# Fitting a minibinder to a recombinase catalytic domain

How can a small helical protein cover a surface that mixes nonpolar side chains with serine hydroxyls, a histidine ring and a charged arginine? Burying nonpolar surface is generally favorable, but a polar group taken out of water needs a new partner. That is the problem posed by this target, a resolvase/invertase-type recombinase catalytic domain-containing protein from Streptomycetaceae.

Target sequence: MKPLIFGYVRVPDDMSDDEAKQKQDDLNAYAEANGFQLATVFHEYVSGVRSAFTELVEAVERAGAKHVVVPSYRAPALSRSLQDAMLVHLSCATGAEVVSLDECS

Starting minibinder, 67 residues: SNKEELKEELKKELRMLKSNHKRYARLIKKLEAEGSPEQQEMVEEIMKNMDKILERIREVSAEIRAL

Predicted structure:
Amino acid sequence: MKPLIFGYVRVPDDMSDDEAKQKQDDLNAYAEANGFQLATVFHEYVSGVRSAFTELVEAVERAGAKHVVVPSYRAPALSRSLQDAMLVHLSCATGAEVVSLDECS
Amino acid sequence: SNKEELKEELKKELRMLKSNHKRYARLIKKLEAEGSPEQQEMVEEIMKNMDKILERIREVSAEIRAL
């Protein structure tokens, strides 16, 4: 019985399809390598809208998941304060720990 | 005793709630200082959760006093 992990990827307009696929593949590889079942990866396509992030928070709460994986904490199209606020809110609302792939090695 | 164990668990929860409230308060200050519509949207989401935290703080505090 594998613990669940959720993923979240921001896909801005200037991200190529190949880059988006690579980020998805990276999350799949992480879950497989670490014994997680990757439940859902939420994709945020629209700048200035966080509906997928809100869905992520609700899904993590509902499942009681303890981890969320993202390709990076940084999203250059967002201000640092907004990035920080999203991470803190996820932690405070769900208790889950956020794992960033760009800091896992 | 069971009462003392429950009291300690409630105190632990209260410390966590107060810590989360502080984290949110600092974030709101930063976001409001920058003032973009997206940041204000995030402030509104945070404030909803802060209201839940304050309500829970009141409940936990009352339970501790009753023990």

All structures and binding outcomes here are computed predictions, not laboratory measurements. Each design is built on, and compared with, the current lead, which is the best design so far.

## Helix 1 opposite target His89

Q: Where does Tyr24Gln stand relative to the starting design in predicted binding?

A: Far behind it. The binder's Tyr24 hydrogen-bonds to target His89 and rests against both His89 and Cys92. With glutamine, the binder has no reliable modelled placement, which suggests that a flexible amide cannot stand in for the aromatic ring.

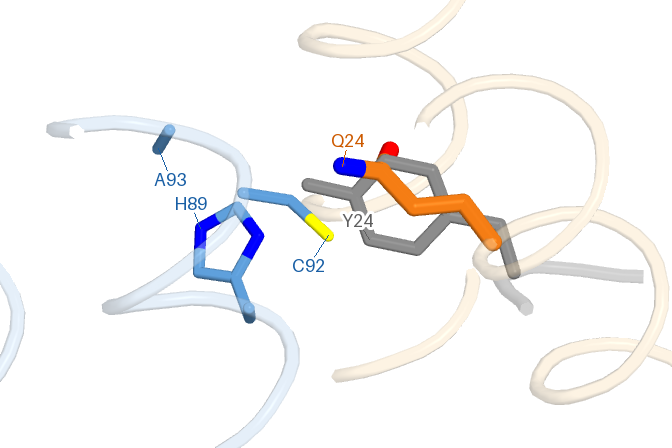
Tyr24Gln, with the old side chain in gray, the new one in orange, and target His89, Cys92 and Ala93 in blue. Here and below, any dashes link polar atoms that lie close in one sampled model; the description keeps to bonds found in a majority of the models.

Q: Does Tyr24Asn make this a weaker binder?

A: Yes, it is predicted to be far weaker. Again no dependable bound arrangement emerges. Asparagine can form hydrogen bonds, but probably covers too little of the surface that tyrosine occupies.

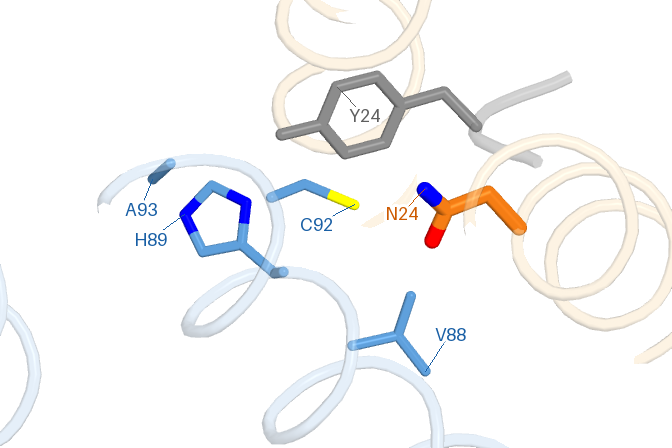
Tyr24Asn beside target Val88, His89, Cys92 and Ala93.

Q: Suppose Tyr24Arg were present. Would the binder become poorer?

A: Yes, far poorer in the prediction, and its position on the target is uncertain. Arginine has ample reach, so length and hydrogen bonding alone seem unable to replace tyrosine's shape. The starting design remains the current lead.

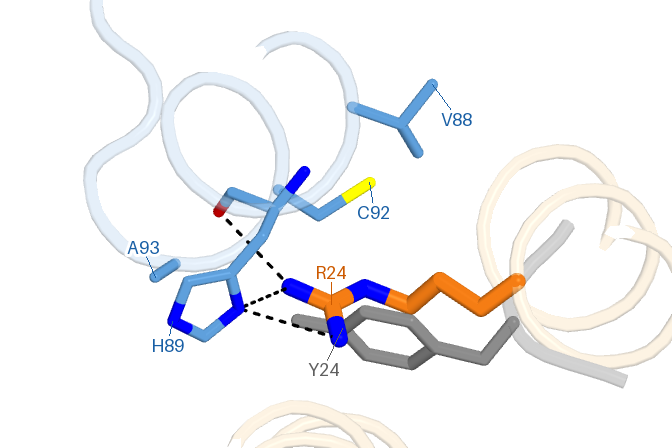
Tyr24Arg beside target Val88, His89, Cys92 and Ala93.

## The contact face of helix 2

Q: With Gln39Ser, does the binder become less sticky toward the target?

A: No, it is predicted to become stickier, and this design becomes the current lead. Binder Gln39 hydrogen-bonds to target Ser79 and Ser81, whereas serine makes no lasting contact. Binder Glu34, previously bonded only to Ser81, now also reaches Ser79, so the shorter side chain may leave these hydroxyls to a better partner.

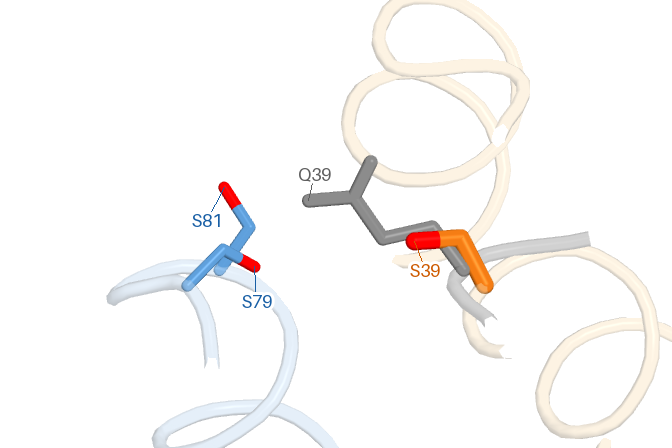
Gln39Ser with target Ser79 and Ser81.

Q: Does Met42Leu lose or gain affinity relative to the current lead?

A: It loses predicted affinity. Binder Met42 nestles among target Arg50, Leu82, Ala85, Met86 and His89, and leucine keeps all but Arg50. Binder Leu31 also loses target Ser81, while binder Glu45 loses its hydrogen bond to His89 and Asn49 its packing there. Unbranched, flexible methionine probably seats the helices better, and it stays.

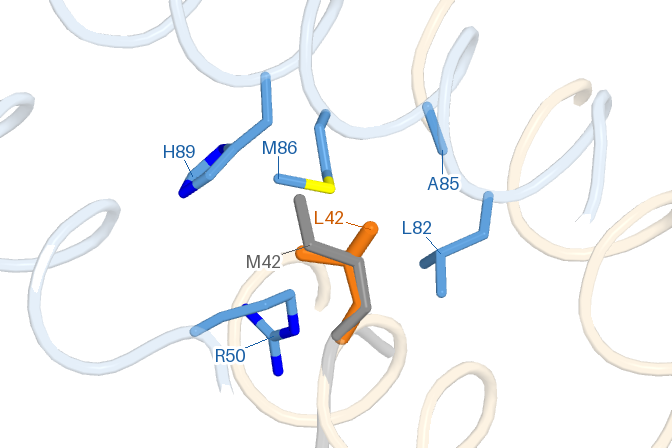
Met42Leu among target Arg50, Leu82, Ala85, Met86 and His89.

## Around target Ser79, Ser81 and Arg50

Q: Would Glu34Ala hurt how the binder sticks?

A: Yes, it is predicted to hurt. Glu34, on binder helix 1, hydrogen-bonds to target Ser79 and Ser81. Alanine only grazes Ser81, and binder Leu31 loses its contact with that serine. The likely cost is that a methyl group offers the hydroxyls no partner.

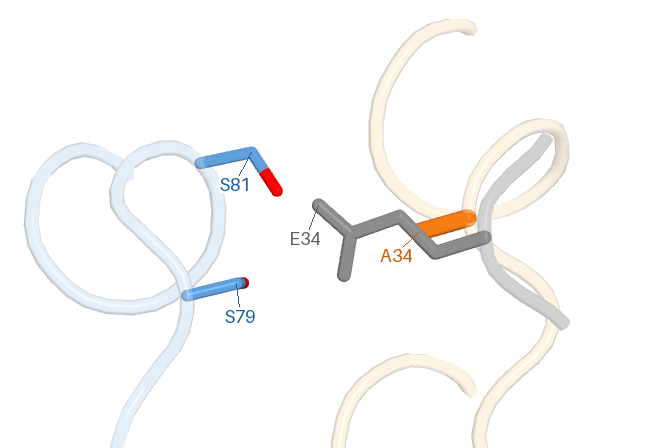
Glu34Ala with target Ser79 and Ser81.

Q: Where does Glu34Gln stand relative to the current lead?

A: Behind it in predicted binding. Glutamine keeps the hydrogen bond to target Ser79, but the bond to Ser81 goes, as does binder Leu31's contact there. Since the side chains are similar in size, the carboxylate probably matters: it is charged and accepts hydrogen bonds through either oxygen.

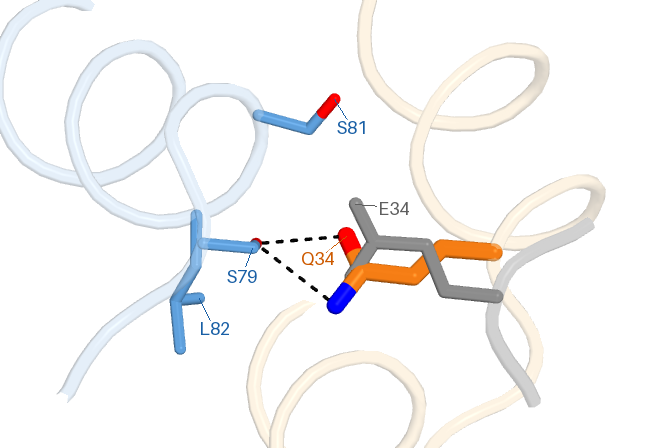
Glu34Gln with target Ser79, Ser81 and Leu82.

Q: Does Glu41Asp weaken binding?

A: No, predicted binding is about unchanged, and the substitution is not kept. This residue on binder helix 2 has a backbone hydrogen bond with target Arg50 before and after, so shortening the side chain appears to cost little.

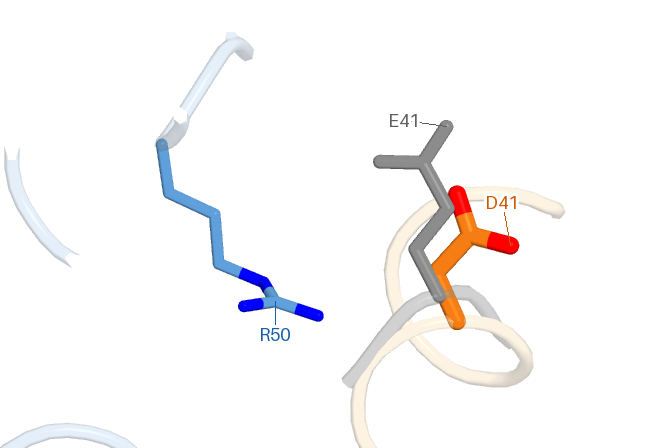
Glu41Asp next to target Arg50.

Q: Suppose Glu41Met were present. Would binding be poorer?

A: No, it is predicted to be about as good as before. Methionine trades the backbone hydrogen bond with target Arg50 for packing against target Ser51. Binder Met42 and Glu45 also lose their respective packing and salt bridge with Arg50. In return, Met42 meets target Phe53, and binder Glu38 gains a salt bridge to target Arg10 and packing against Leu82. These changes may cancel out; Glu41 stays.

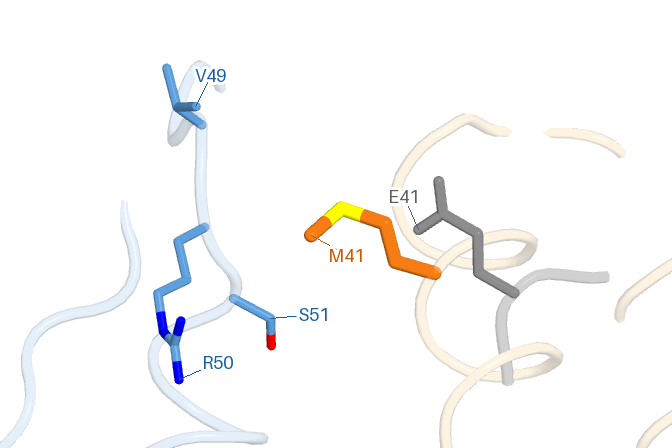
Glu41Met next to target Val49, Arg50 and Ser51.

Q: With Glu34Leu, does the binder become less sticky?

A: Yes, it is modelled as less sticky. Leucine lies against target Ser81 but cannot replace glutamate's hydrogen bonds. The binder shifts: its Ile46 gains target His89, while its Leu31 loses Ser81 and Leu82 and its Met42 loses Arg50. Nonpolar bulk seems a poor match for the serines.

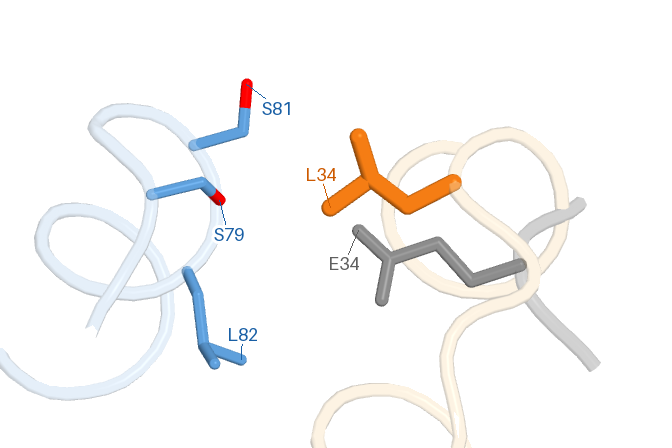
Glu34Leu with target Ser79, Ser81 and Leu82.

Q: Does Glu34Asn lose or gain affinity?

A: It loses computed affinity. Asparagine only brushes target Ser79 and Ser81, probably lacking glutamate's reach as well as its charge. Binder Leu31 also parts from Ser81, and binder Glu45 from target His89. The current lead still carries Gln39Ser alone.

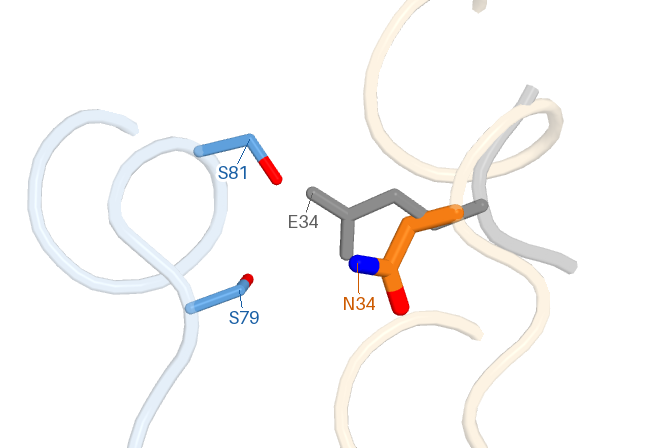
Glu34Asn with target Ser79 and Ser81.

## Around target Leu82 and Ala85

Q: Would Glu38Gln hurt how the binder sticks?

A: No, it is predicted to help, and it joins Gln39Ser in the current lead. Either side chain, on binder helix 2, only skims target Gly48 and Leu82, so the contacts do not explain the gain. One possibility is that a neutral amide is easier to shield partly from water than a carboxylate.

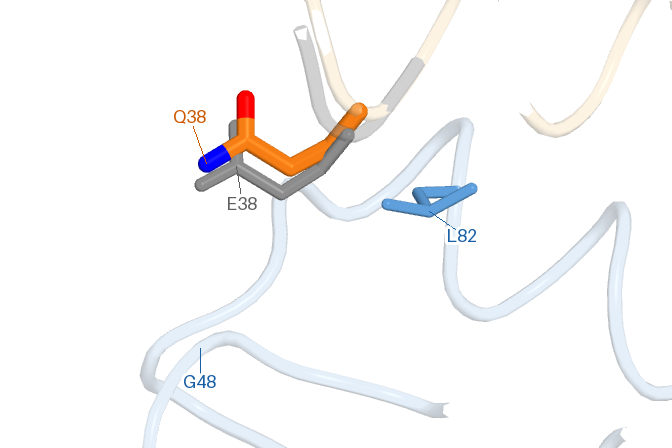
Glu38Gln near target Gly48 and Leu82.

Q: Where does Leu31Ile stand relative to the current lead?

A: Far behind in predicted binding, so leucine stays. On binder helix 1, Leu31 fits against target Ser81, Leu82 and Ala85, and isoleucine loses Leu82. The two are isomers, which points to shape: branching next to the backbone may keep the side chain from filling this space.

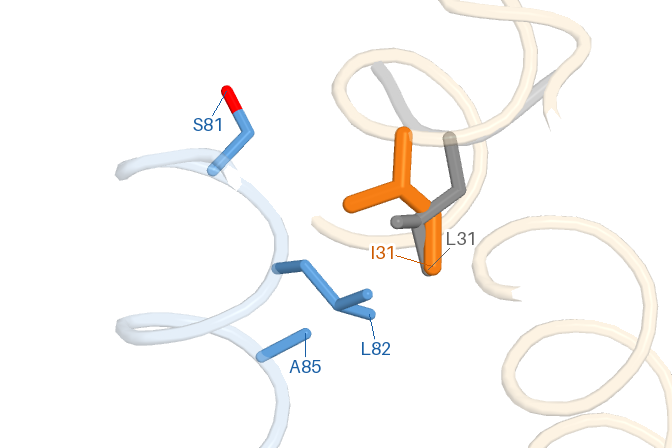
Leu31Ile with target Ser81, Leu82 and Ala85.

Q: Does Leu27Val make this a weaker binder?

A: No, it is predicted to make a stronger one, and it is added to the current lead. Valine keeps leucine's contacts with target Ala85 and Val88. Binder Arg23 leaves Val88 and hydrogen-bonds to target Ser91, while binder Tyr24 gains Val88 and binder Ile46 gains target His89. The smaller side chain may let the surrounding residues settle closer.

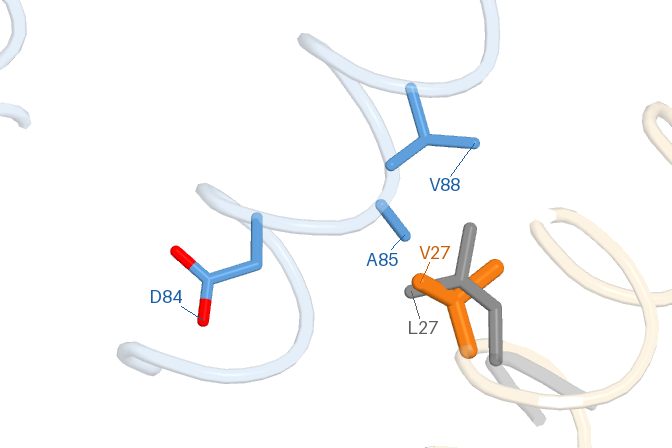
Leu27Val with target Asp84, Ala85 and Val88.

## Along the target surface from Ser79 to Ala93

Q: Suppose Asn49Ala were present. Would the binder become poorer?

A: No, its predicted binding is about the same, and the current lead stands. Binder Asn49 has only glancing contact with target His89, Cys92 and Ala93. Alanine still brushes His89, though binder Ile46 loses its packing there. These contacts appear to contribute little.

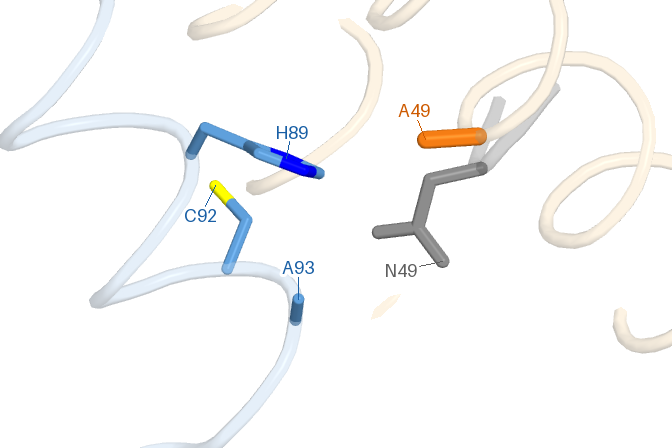
Asn49Ala near target His89, Cys92 and Ala93.

Q: With Glu34Asn made in this newer lead, does the binder become less sticky?

A: Yes, the prediction is again less sticky. Hydrogen bonds to target Ser79 and Ser81, and packing against Ser81, fade to faint contact. The intervening substitutions do not seem to relax the preference for a long, acidic side chain.

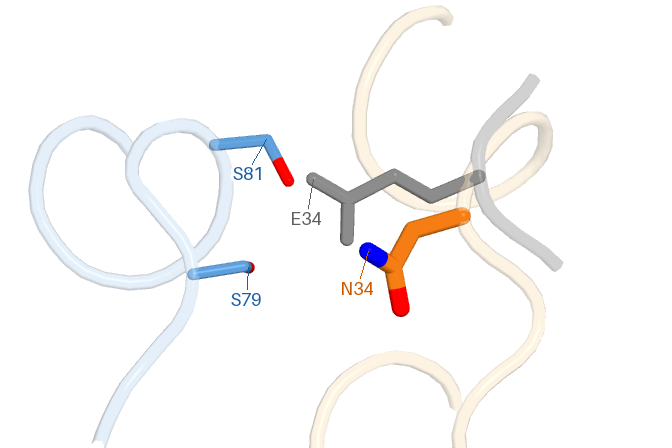
Glu34Asn beside target Ser79 and Ser81.

Q: Does Tyr24Asn lose or gain affinity in this background?

A: It loses predicted affinity, though less severely than in the starting design. Tyrosine covers target Val88, His89 and Cys92 and hydrogen-bonds to His89; asparagine retains only Cys92. Binder Glu45 also loses its packing against His89, and a new salt bridge from binder Lys52 to target Glu61 apparently cannot compensate. The rest of the interface may now hold the binder in place better, but Tyr24 stays.

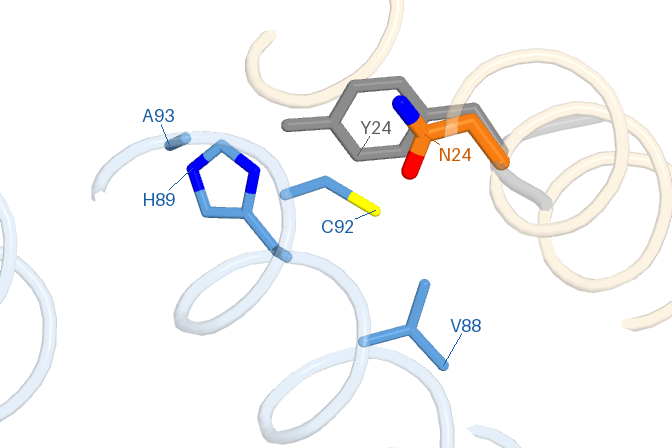
Tyr24Asn with target Val88, His89, Cys92 and Ala93.

## The start of helix 2

Q: Would Gln40Met hurt how the binder sticks?

A: No, it is expected to have no real effect, and it is not carried forward. Neither side chain stays in contact with the target, which probably explains why swapping polar for nonpolar matters so little.

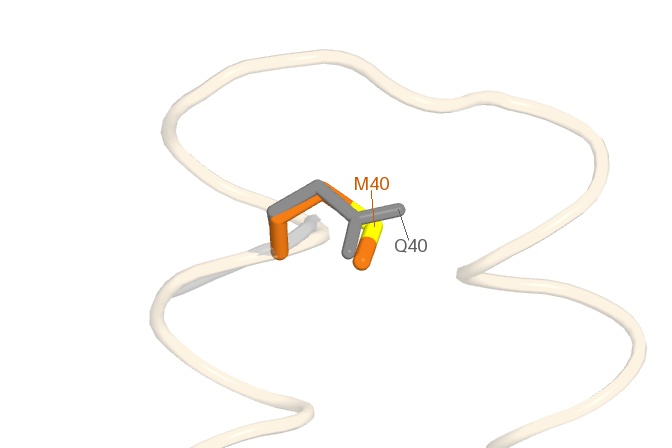
Gln40Met, with no target residue close enough to be drawn.

Q: Where does Gln38Phe stand relative to the current lead?

A: Behind it in predicted binding, so glutamine stays. Light contact with target Gly48 and Leu82 gives way to packing against target Gly48 and Val49. That does not explain the loss, although a rigid, bulky ring may be awkward beside this loop.

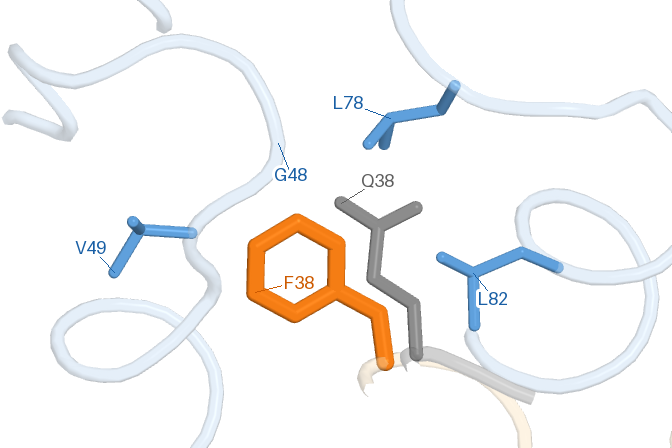
Gln38Phe near target Gly48, Val49, Leu78 and Leu82.

## The whole interface

The best design overall is Leu27Val + Glu38Gln + Gln39Ser. Its predicted binding is far better than that of the starting design, and its interface is modelled with confidence.

Final sequence: SNKEELKEELKKELRMLKSNHKRYARVIKKLEAEGSPQSQEMVEEIMKNMDKILERIREVSAEIRAL

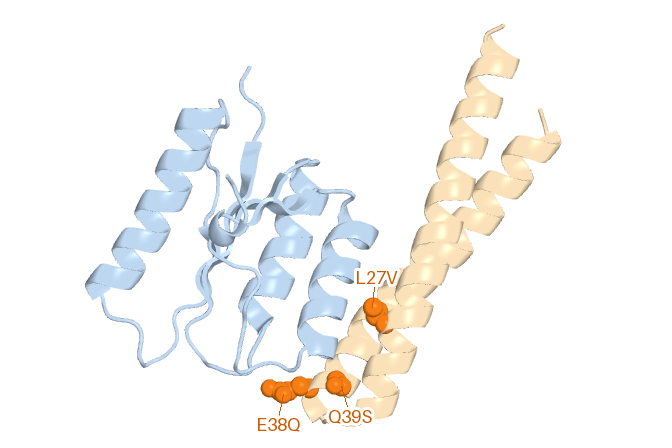
The final complex, with the target in pale blue, the binder in pale orange and the side chains that differ from the start as orange spheres.

## What this target wants from a binder

On binder helix 1, the predictions favor tyrosine at 24, with its ring and hydrogen bond at target His89; leucine at 31, fitted against target Ser81, Leu82 and Ala85; and glutamate at 34, long enough to bring a carboxylate to target Ser79 and Ser81. On helix 2, they favor flexible methionine at 42, spanning the target from Arg50 to His89. Binder Glu45 adds a salt bridge to target Arg50 and a hydrogen bond to Thr54, although no design tests it directly.

Around these anchors, the predictions favor modest side chains on the binder: valine at 27, neutral glutamine at 38 and small serine at 39. None adds a target contact of its own, and those at 27 and 39 may help by making room for other residues. Binder positions 40, 41 and 49 tolerate the substitutions tried.

The changes to avoid, by these predictions, are an amide or arginine at 24, isoleucine at 31, an uncharged side chain at 34, phenylalanine at 38 and leucine at 42. At the anchors, even a chemically similar replacement can lower predicted affinity.